The target is a phosphotyrosine protein phosphatase I domain-containing protein from unclassified Deltaproteobacteria.

Target sequence: MKKVIFLCLGNSCRSQMAEAFAKMYGKGIIEAYSAGARPAGYVHSHTVTVMNEVGVNLGGHTSKPIDRNFLEQMDWVVTMTRESRAVVSSLPSHIHCVHWDVDDPVFVFGKEERVLQAFRLTRDHIKKKVLALIEDIKQRD

Starting binder sequence: QQKKLSKDQKTNAENFEHLLVIFSKDGDKKVIKELKELLKKAKEGDEKAIEEFKKIAQEYKKKHYQ

Structure prediction before any mutation:
Amino acid sequence: MKKVIFLCLGNSCRSQMAEAFAKMYGKGIIEAYSAGARPAGYVHSHTVTVMNEVGVNLGGHTSKPIDRNFLEQMDWVVTMTRESRAVVSSLPSHIHCVHWDVDDPVFVFGKEERVLQAFRLTRDHIKKKVLALIEDIKQRD
Amino acid sequence: QQKKLSKDQKTNAENFEHLLVIFSKDGDKKVIKELKELLKKAKEGDEKAIEEFKKIAQEYKKKHYQ
Repeated sequence: MKKVIFLCLGNSCRSQMAEAFAKMYGKGIIEAYSAGARPAGYVHSHTVTVMNEVGVNLGGHTSKPIDRNFLEQMDWVVTMTRESRAVVSSLPSHIHCVHWDVDDPVFVFGKEERVLQAFRLTRDHIKKKVLALIEDIKQRD
Repeated sequence: QQKKLSKDQKTNAENFEHLLVIFSKDGDKKVIKELKELLKKAKEGDEKAIEEFKKIAQEYKKKHYQ
């Protein structure tokens, strides 16, 4: 199995969604992890809500900091935040480093339905990215 | 006297509070102090505080997190 870690800013939304989808759709292919450049210390309530809507349970998921030594053990590092660029750029060259340009819905304000919809759009975007990554990993084997 | 917030105000305050936790880790003390004052006002139902927080958060996102 390939070790894949997803990095975002707070490890409360985007990287949590990515980890969960990678565990679900990449079973037997991906050993999935996540971390945050500025960990919130918890998974965002709207992340839990919108993932539950598609039958994905985030029970046991935690918000945690980036550990450089752990990154060095990965086959793939996927980043969704500028904050992690310096750490990622210093990794050994055999590690596949990929950047995903995915909006962080925590910056969206307004009516509750608008905010939840931003989380849903991020969820759906990340699902597509994860499915594509799984296919890329399979082709390289 | 307890302040009653709308569902929209509660949702915005949650994201507001979440971002403040994240921003506090970078050590930009001036921005953090201002955001803390705005959060306090937003929890009192001040709609202008939510709009001002949004403006500051979007600027900070562009500069530091995009």

All structures and binding effects described here were predicted, not measured, and may be mistaken.

The first candidate made the substitution K61->G in the binder's third helix, where the lysine lay against the target's F107. Predicted binding was essentially unchanged. Glycine hardly reached the ring, so the lysine's contact seemed dispensable, and the starting design remained the baseline.

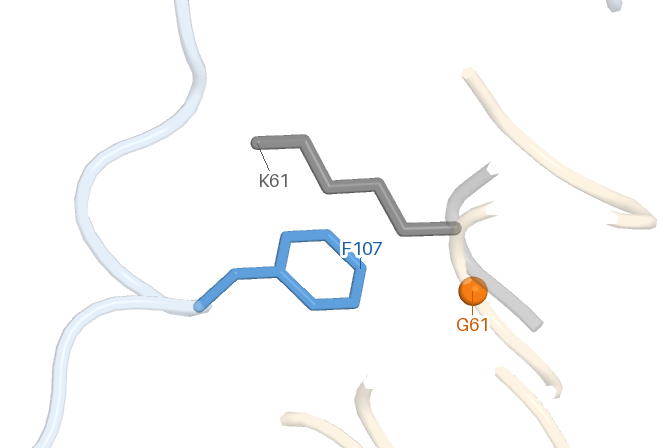
K61->G beside the target's F107, with the old side chain in gray, the new one in orange and target residues in blue. Throughout, dashed lines are the polar contacts of just the one model drawn; a bond that most other predictions lack is treated as absent in the text.

The next candidate combined D8->E and N15->Y in the first helix. D8 touched the target's K111 and hydrogen-bonded to the E112 backbone, while N15 hydrogen-bonded to the target's H44 and V108 backbone and rested on F109. The result was a large predicted loss. No reliable bound arrangement emerged, and the pair alone could not show which substitution was responsible.

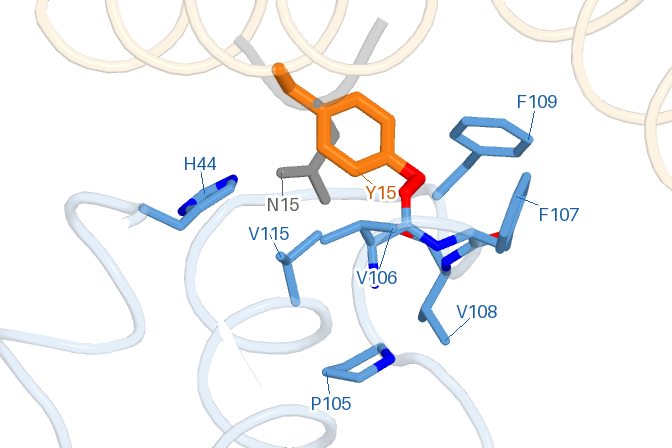
N15->Y among target residues including H44, V108 and F109.

N15->Y was then tested alone, replacing the same hydrogen-bonding asparagine. It too was predicted to be severely damaging, again leaving the binder's placement uncertain. Tyrosine was therefore enough to cause such a loss, perhaps because its large, rigid ring did not fit the site.

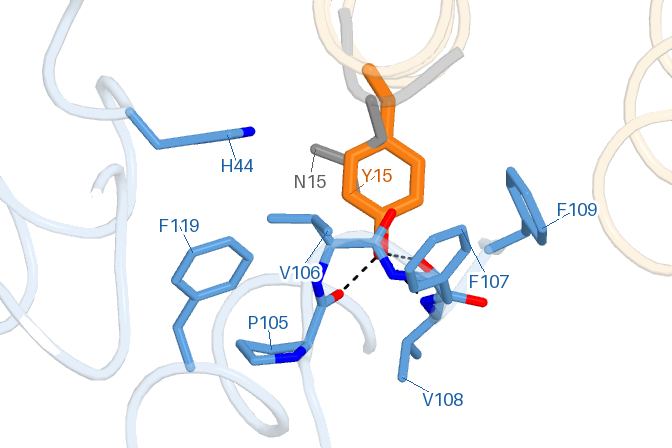
N15->Y with the target's H44, V106, V108, F109 and F119.

I22->T and K25->E came together. I22 contacted the target's L9 and R38, and K25 touched R38 and P39, hydrogen-bonding to the P39 backbone. The pair made no appreciable difference in silico and was not kept. Threonine preserved the isoleucine's contacts, while glutamate exchanged P39 for a salt bridge to R38, possibly an even trade.

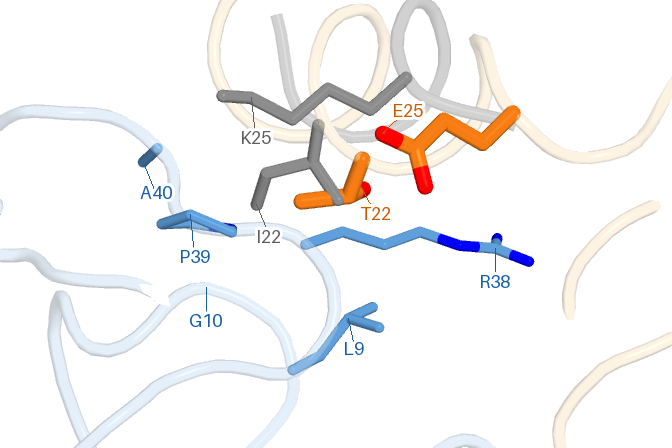
I22->T and K25->E near the target's L9, R38 and P39.

Another candidate paired K7->R, at a lysine resting on the target's E112, with K25->L, at the lysine spanning the target's R38 and P39. These were predicted to be tolerated, with no advantage over the baseline. Arginine formed a salt bridge to E112, and leucine retained only R38. The effects may have cancelled, or both may have been small.

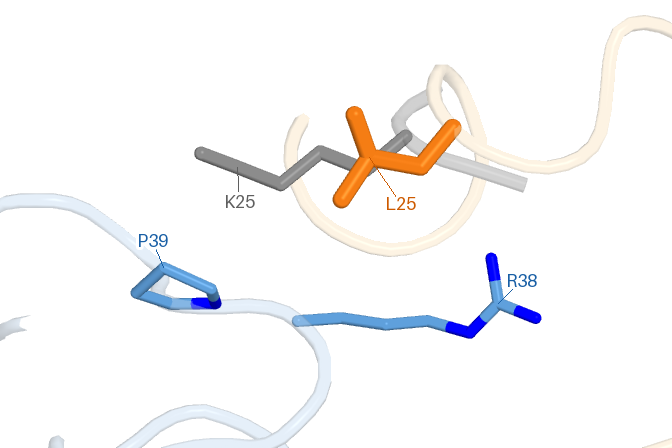
K25->L next to the target's R38 and P39.

T11->D replaced a threonine nestled against the target's H46, E112 and V115, and the accompanying N15->S shortened the asparagine that reached H44, V108 and F109. This candidate was expected to be a weaker binder. Aspartate put a negative charge near E112 and lost H46 and V115, while serine gave up the hydrogen bonds and only grazed F109. Repulsion and poorer filling were both plausible causes.

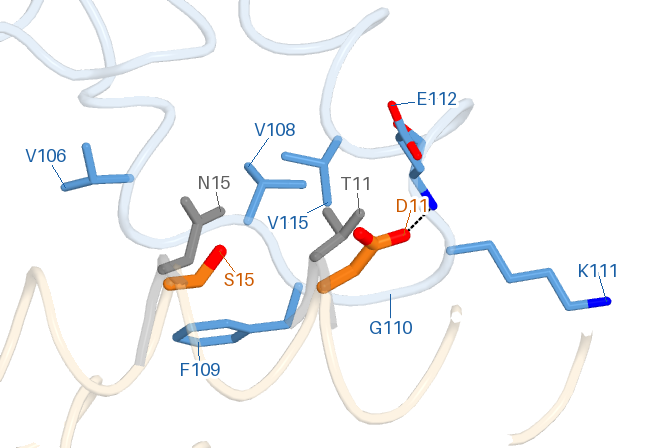
N15->S and T11->D with target residues including F109, E112 and V115.

N12->R was tried with K54->Y. N12 touched the target's F109 and G110 and hydrogen-bonded to the G110 backbone; K54 lay on F109, near the like-charged R114. In silico, the candidate matched the baseline without displacing it. Arginine scarcely met G110, tyrosine kept F109, and the binder's N15 lost its hold on V108 and F109. Relief of charge repulsion may have offset those losses.

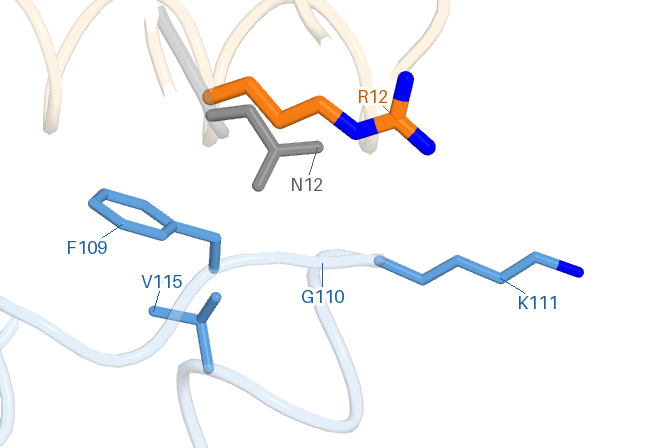
N12->R beside the target's F109, G110 and K111.

L19->R and A57->Y altered a leucine seated on the target's V106, F107 and F109 and an alanine that just brushed F107. A large predicted loss followed, with no dependable model of the complex. Placing a charge against that hydrophobic patch was a likely cause, although crowding by the tyrosine could not be excluded.

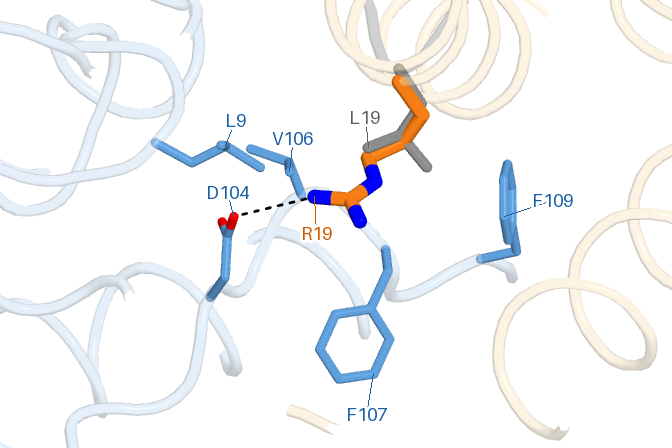
L19->R among the target's V106, F107 and F109.

K7->G removed the side chain that leaned on the target's E112. The substitution was predicted to be neutral and was not adopted. Glycine made little contact, and the binder's D8 now sat near the like-charged E112. As arginine had also been tolerated here, position 7 appeared to matter little.

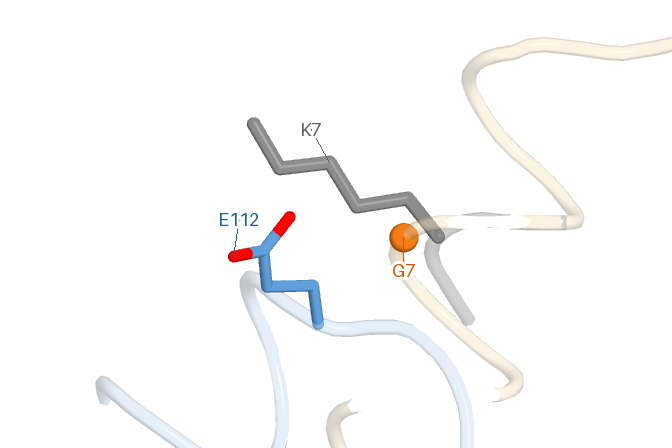
K7->G opposite the target's E112.

Q58->L changed a third-helix glutamine that hydrogen-bonded to the backbone of the target's F107. This gave a predicted gain and became the baseline. Leucine settled against F109, while the binder's K25 lost its hydrogen bond to the target's P39. Covering an aromatic ring with a nonpolar side chain was probably worth more than the polar contacts surrendered.

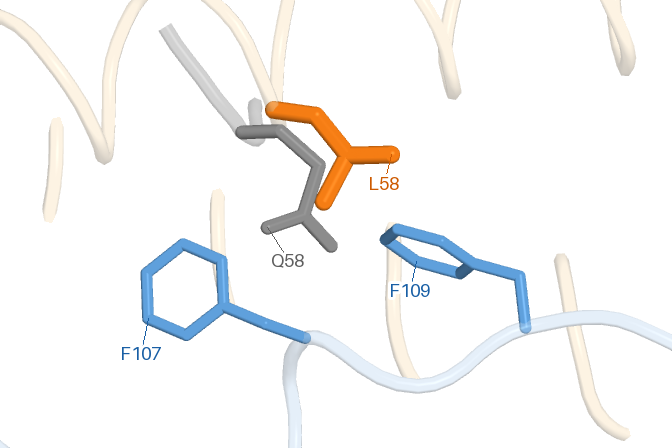
Q58->L beside the target's F107 and F109.

On that background, E14->D shortened a glutamate that touched the target's H44 and hydrogen-bonded to S45. Predicted binding held steady, and E14 stayed. Aspartate fell almost out of reach of both partners, suggesting that these contacts contributed little.

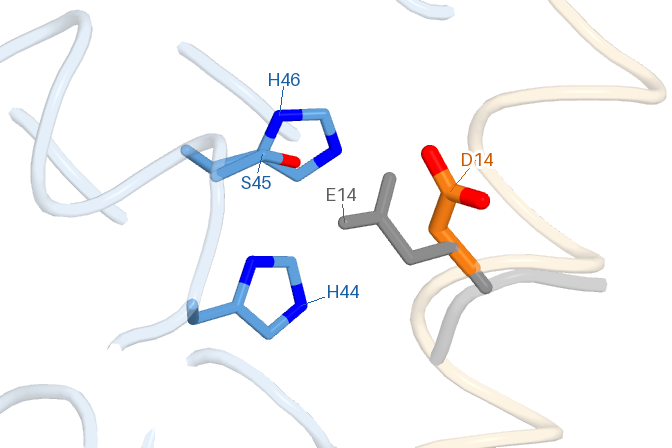
E14->D near the target's H44, S45 and H46.

Y65->F removed the hydroxyl from a loop tyrosine lying against the target's L9 and E83. It was predicted to be tolerated but brought no gain, so the baseline stood. Phenylalanine kept both contacts, implying that the hydroxyl was unnecessary. The hydrogen bond from the binder's K25 to the target's P39 also reappeared.

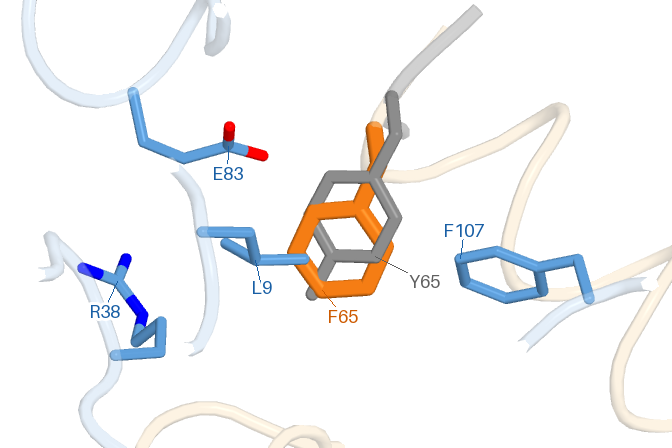
Y65->F with the target's L9, R38, E83 and F107.

V21->I and H64->K changed a valine resting on the target's A40 and a histidine at the fringe of E83. The candidate outperformed the baseline in silico, and both substitutions were carried forward. Isoleucine still met A40, and lysine stayed marginal to E83. Elsewhere, the binder's K25 regained its bond to P39 and N15 lost touch with V106. Fuller packing or charge attraction might have helped, but the contacts gave no clear explanation, and neither substitution could be credited alone.

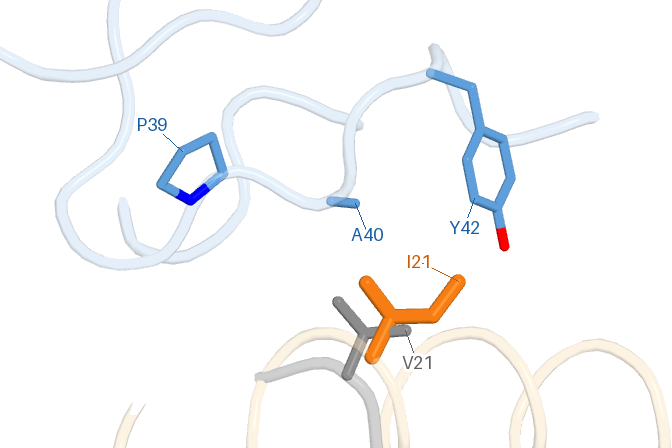
V21->I near the target's P39, A40 and Y42.

K54->L replaced the lysine lying along the target's F109. It was predicted to be damaging. The new leucine touched F109, but the binder's L58 no longer did. Since tyrosine had been tolerated at position 54 in a pair, before L58 was introduced, the problem may have been interference between the two leucines rather than the missing charge.

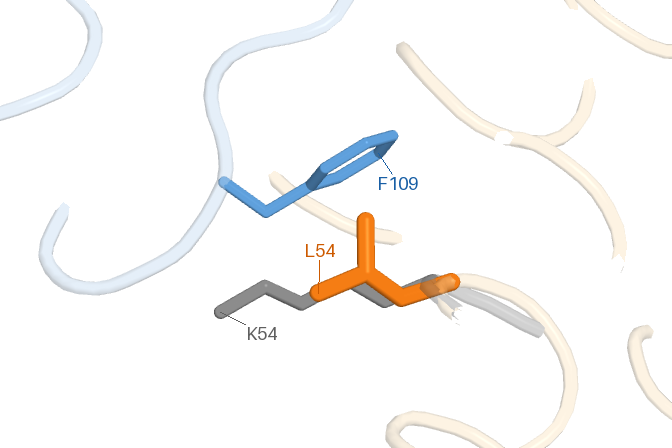
K54->L against the target's F109.

L58->Y enlarged the leucine, which in this baseline contacted both F107 and F109 of the target. The candidate underperformed in silico. Tyrosine kept both partners and added a hydrogen bond to the F107 backbone, and the binder's E14 and N15 gained contacts too. The contacts thus did not account for the result, though the bulkier ring may have fitted less comfortably.

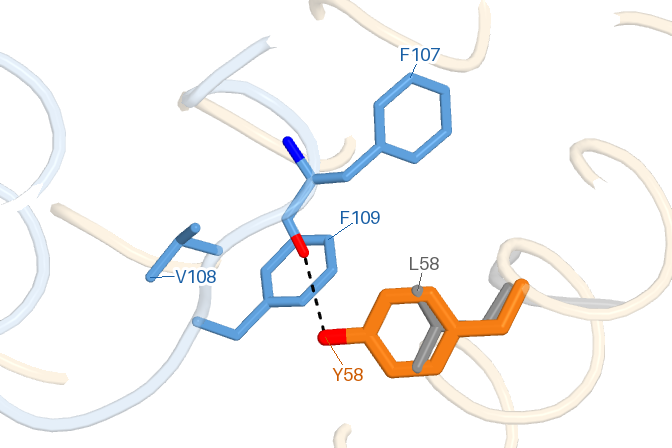
L58->Y with the target's F107, V108 and F109.

L58->N put a polar residue of similar size in place of the leucine on those two target rings. This was expected to be a much weaker binder. Asparagine made no lasting contact with the target. It probably offered neither leucine's nonpolar surface nor the reach that had let glutamine bond to the backbone.

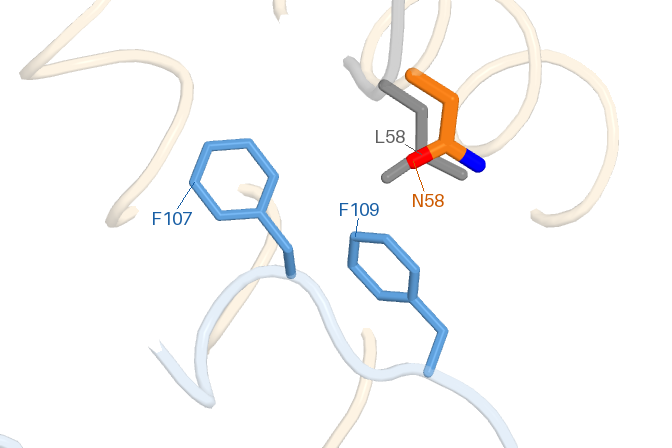
L58->N near the target's F107 and F109.

N15->L replaced the asparagine that hydrogen-bonded to the target's H44 and V108 backbone and touched F109. It was predicted to be advantageous and was kept. Leucine gave up the hydrogen bonds but nestled among H44, V106, F109, V115 and F119, while the binder's Y65 gained contact with F107. The site appeared to be a largely hydrophobic pocket that leucine filled well, serine underfilled and tyrosine overcrowded.

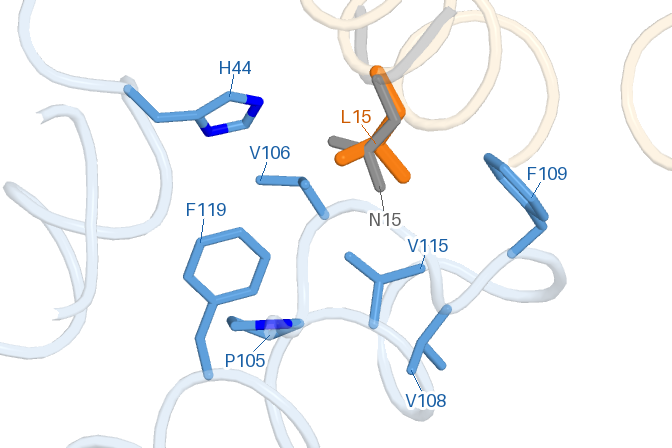
N15->L among the target's H44, V106, F109, V115 and F119.

The best design overall carried N15->L, V21->I, Q58->L and H64->K. It showed a large predicted gain over the starting binder, with a confidently modelled interface.

Final binder sequence: QQKKLSKDQKTNAELFEHLLIIFSKDGDKKVIKELKELLKKAKEGDEKAIEEFKKIALEYKKKKYQ

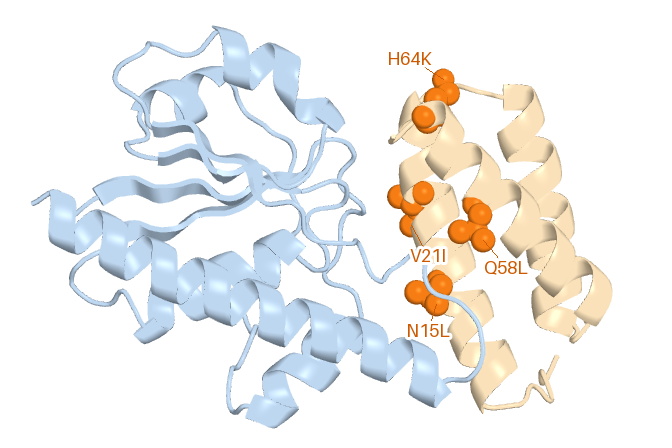
The whole final complex, with the target in pale blue, the binder in pale orange and the side chains that differ from the start as orange spheres.

For this target, the predictions favor well-fitted nonpolar side chains around its V106, F107 and F109. Leucine suited binder position 15, where it also reached the target's V115 and F119, and position 58, where it covered F109. In both places it outperformed a hydrogen-bonding amide in silico. The binder's L19 lay on the same patch and is best kept hydrophobic, though it was changed only within a pair.

Around that core, the modelled binder set T11 against the target's H46, E112 and V115, hydrogen-bonded H18 to S12 and Y42, and paired D26 with R38, although none of these was tested alone. I21 and K64 were favored together. Binder positions 7, 14, 61 and 65 accepted smaller side chains with little predicted effect, and candidates that added salt bridges brought no net gain.

The predictions argue against tyrosine at binder positions 15 and 58, asparagine at 58, and leucine at 54 alongside L58. They also disfavor the pairings L19->R with A57->Y and T11->D with N15->S, which suggests keeping charge off the hydrophobic patch and avoiding an acid at position 11, facing the target's E112.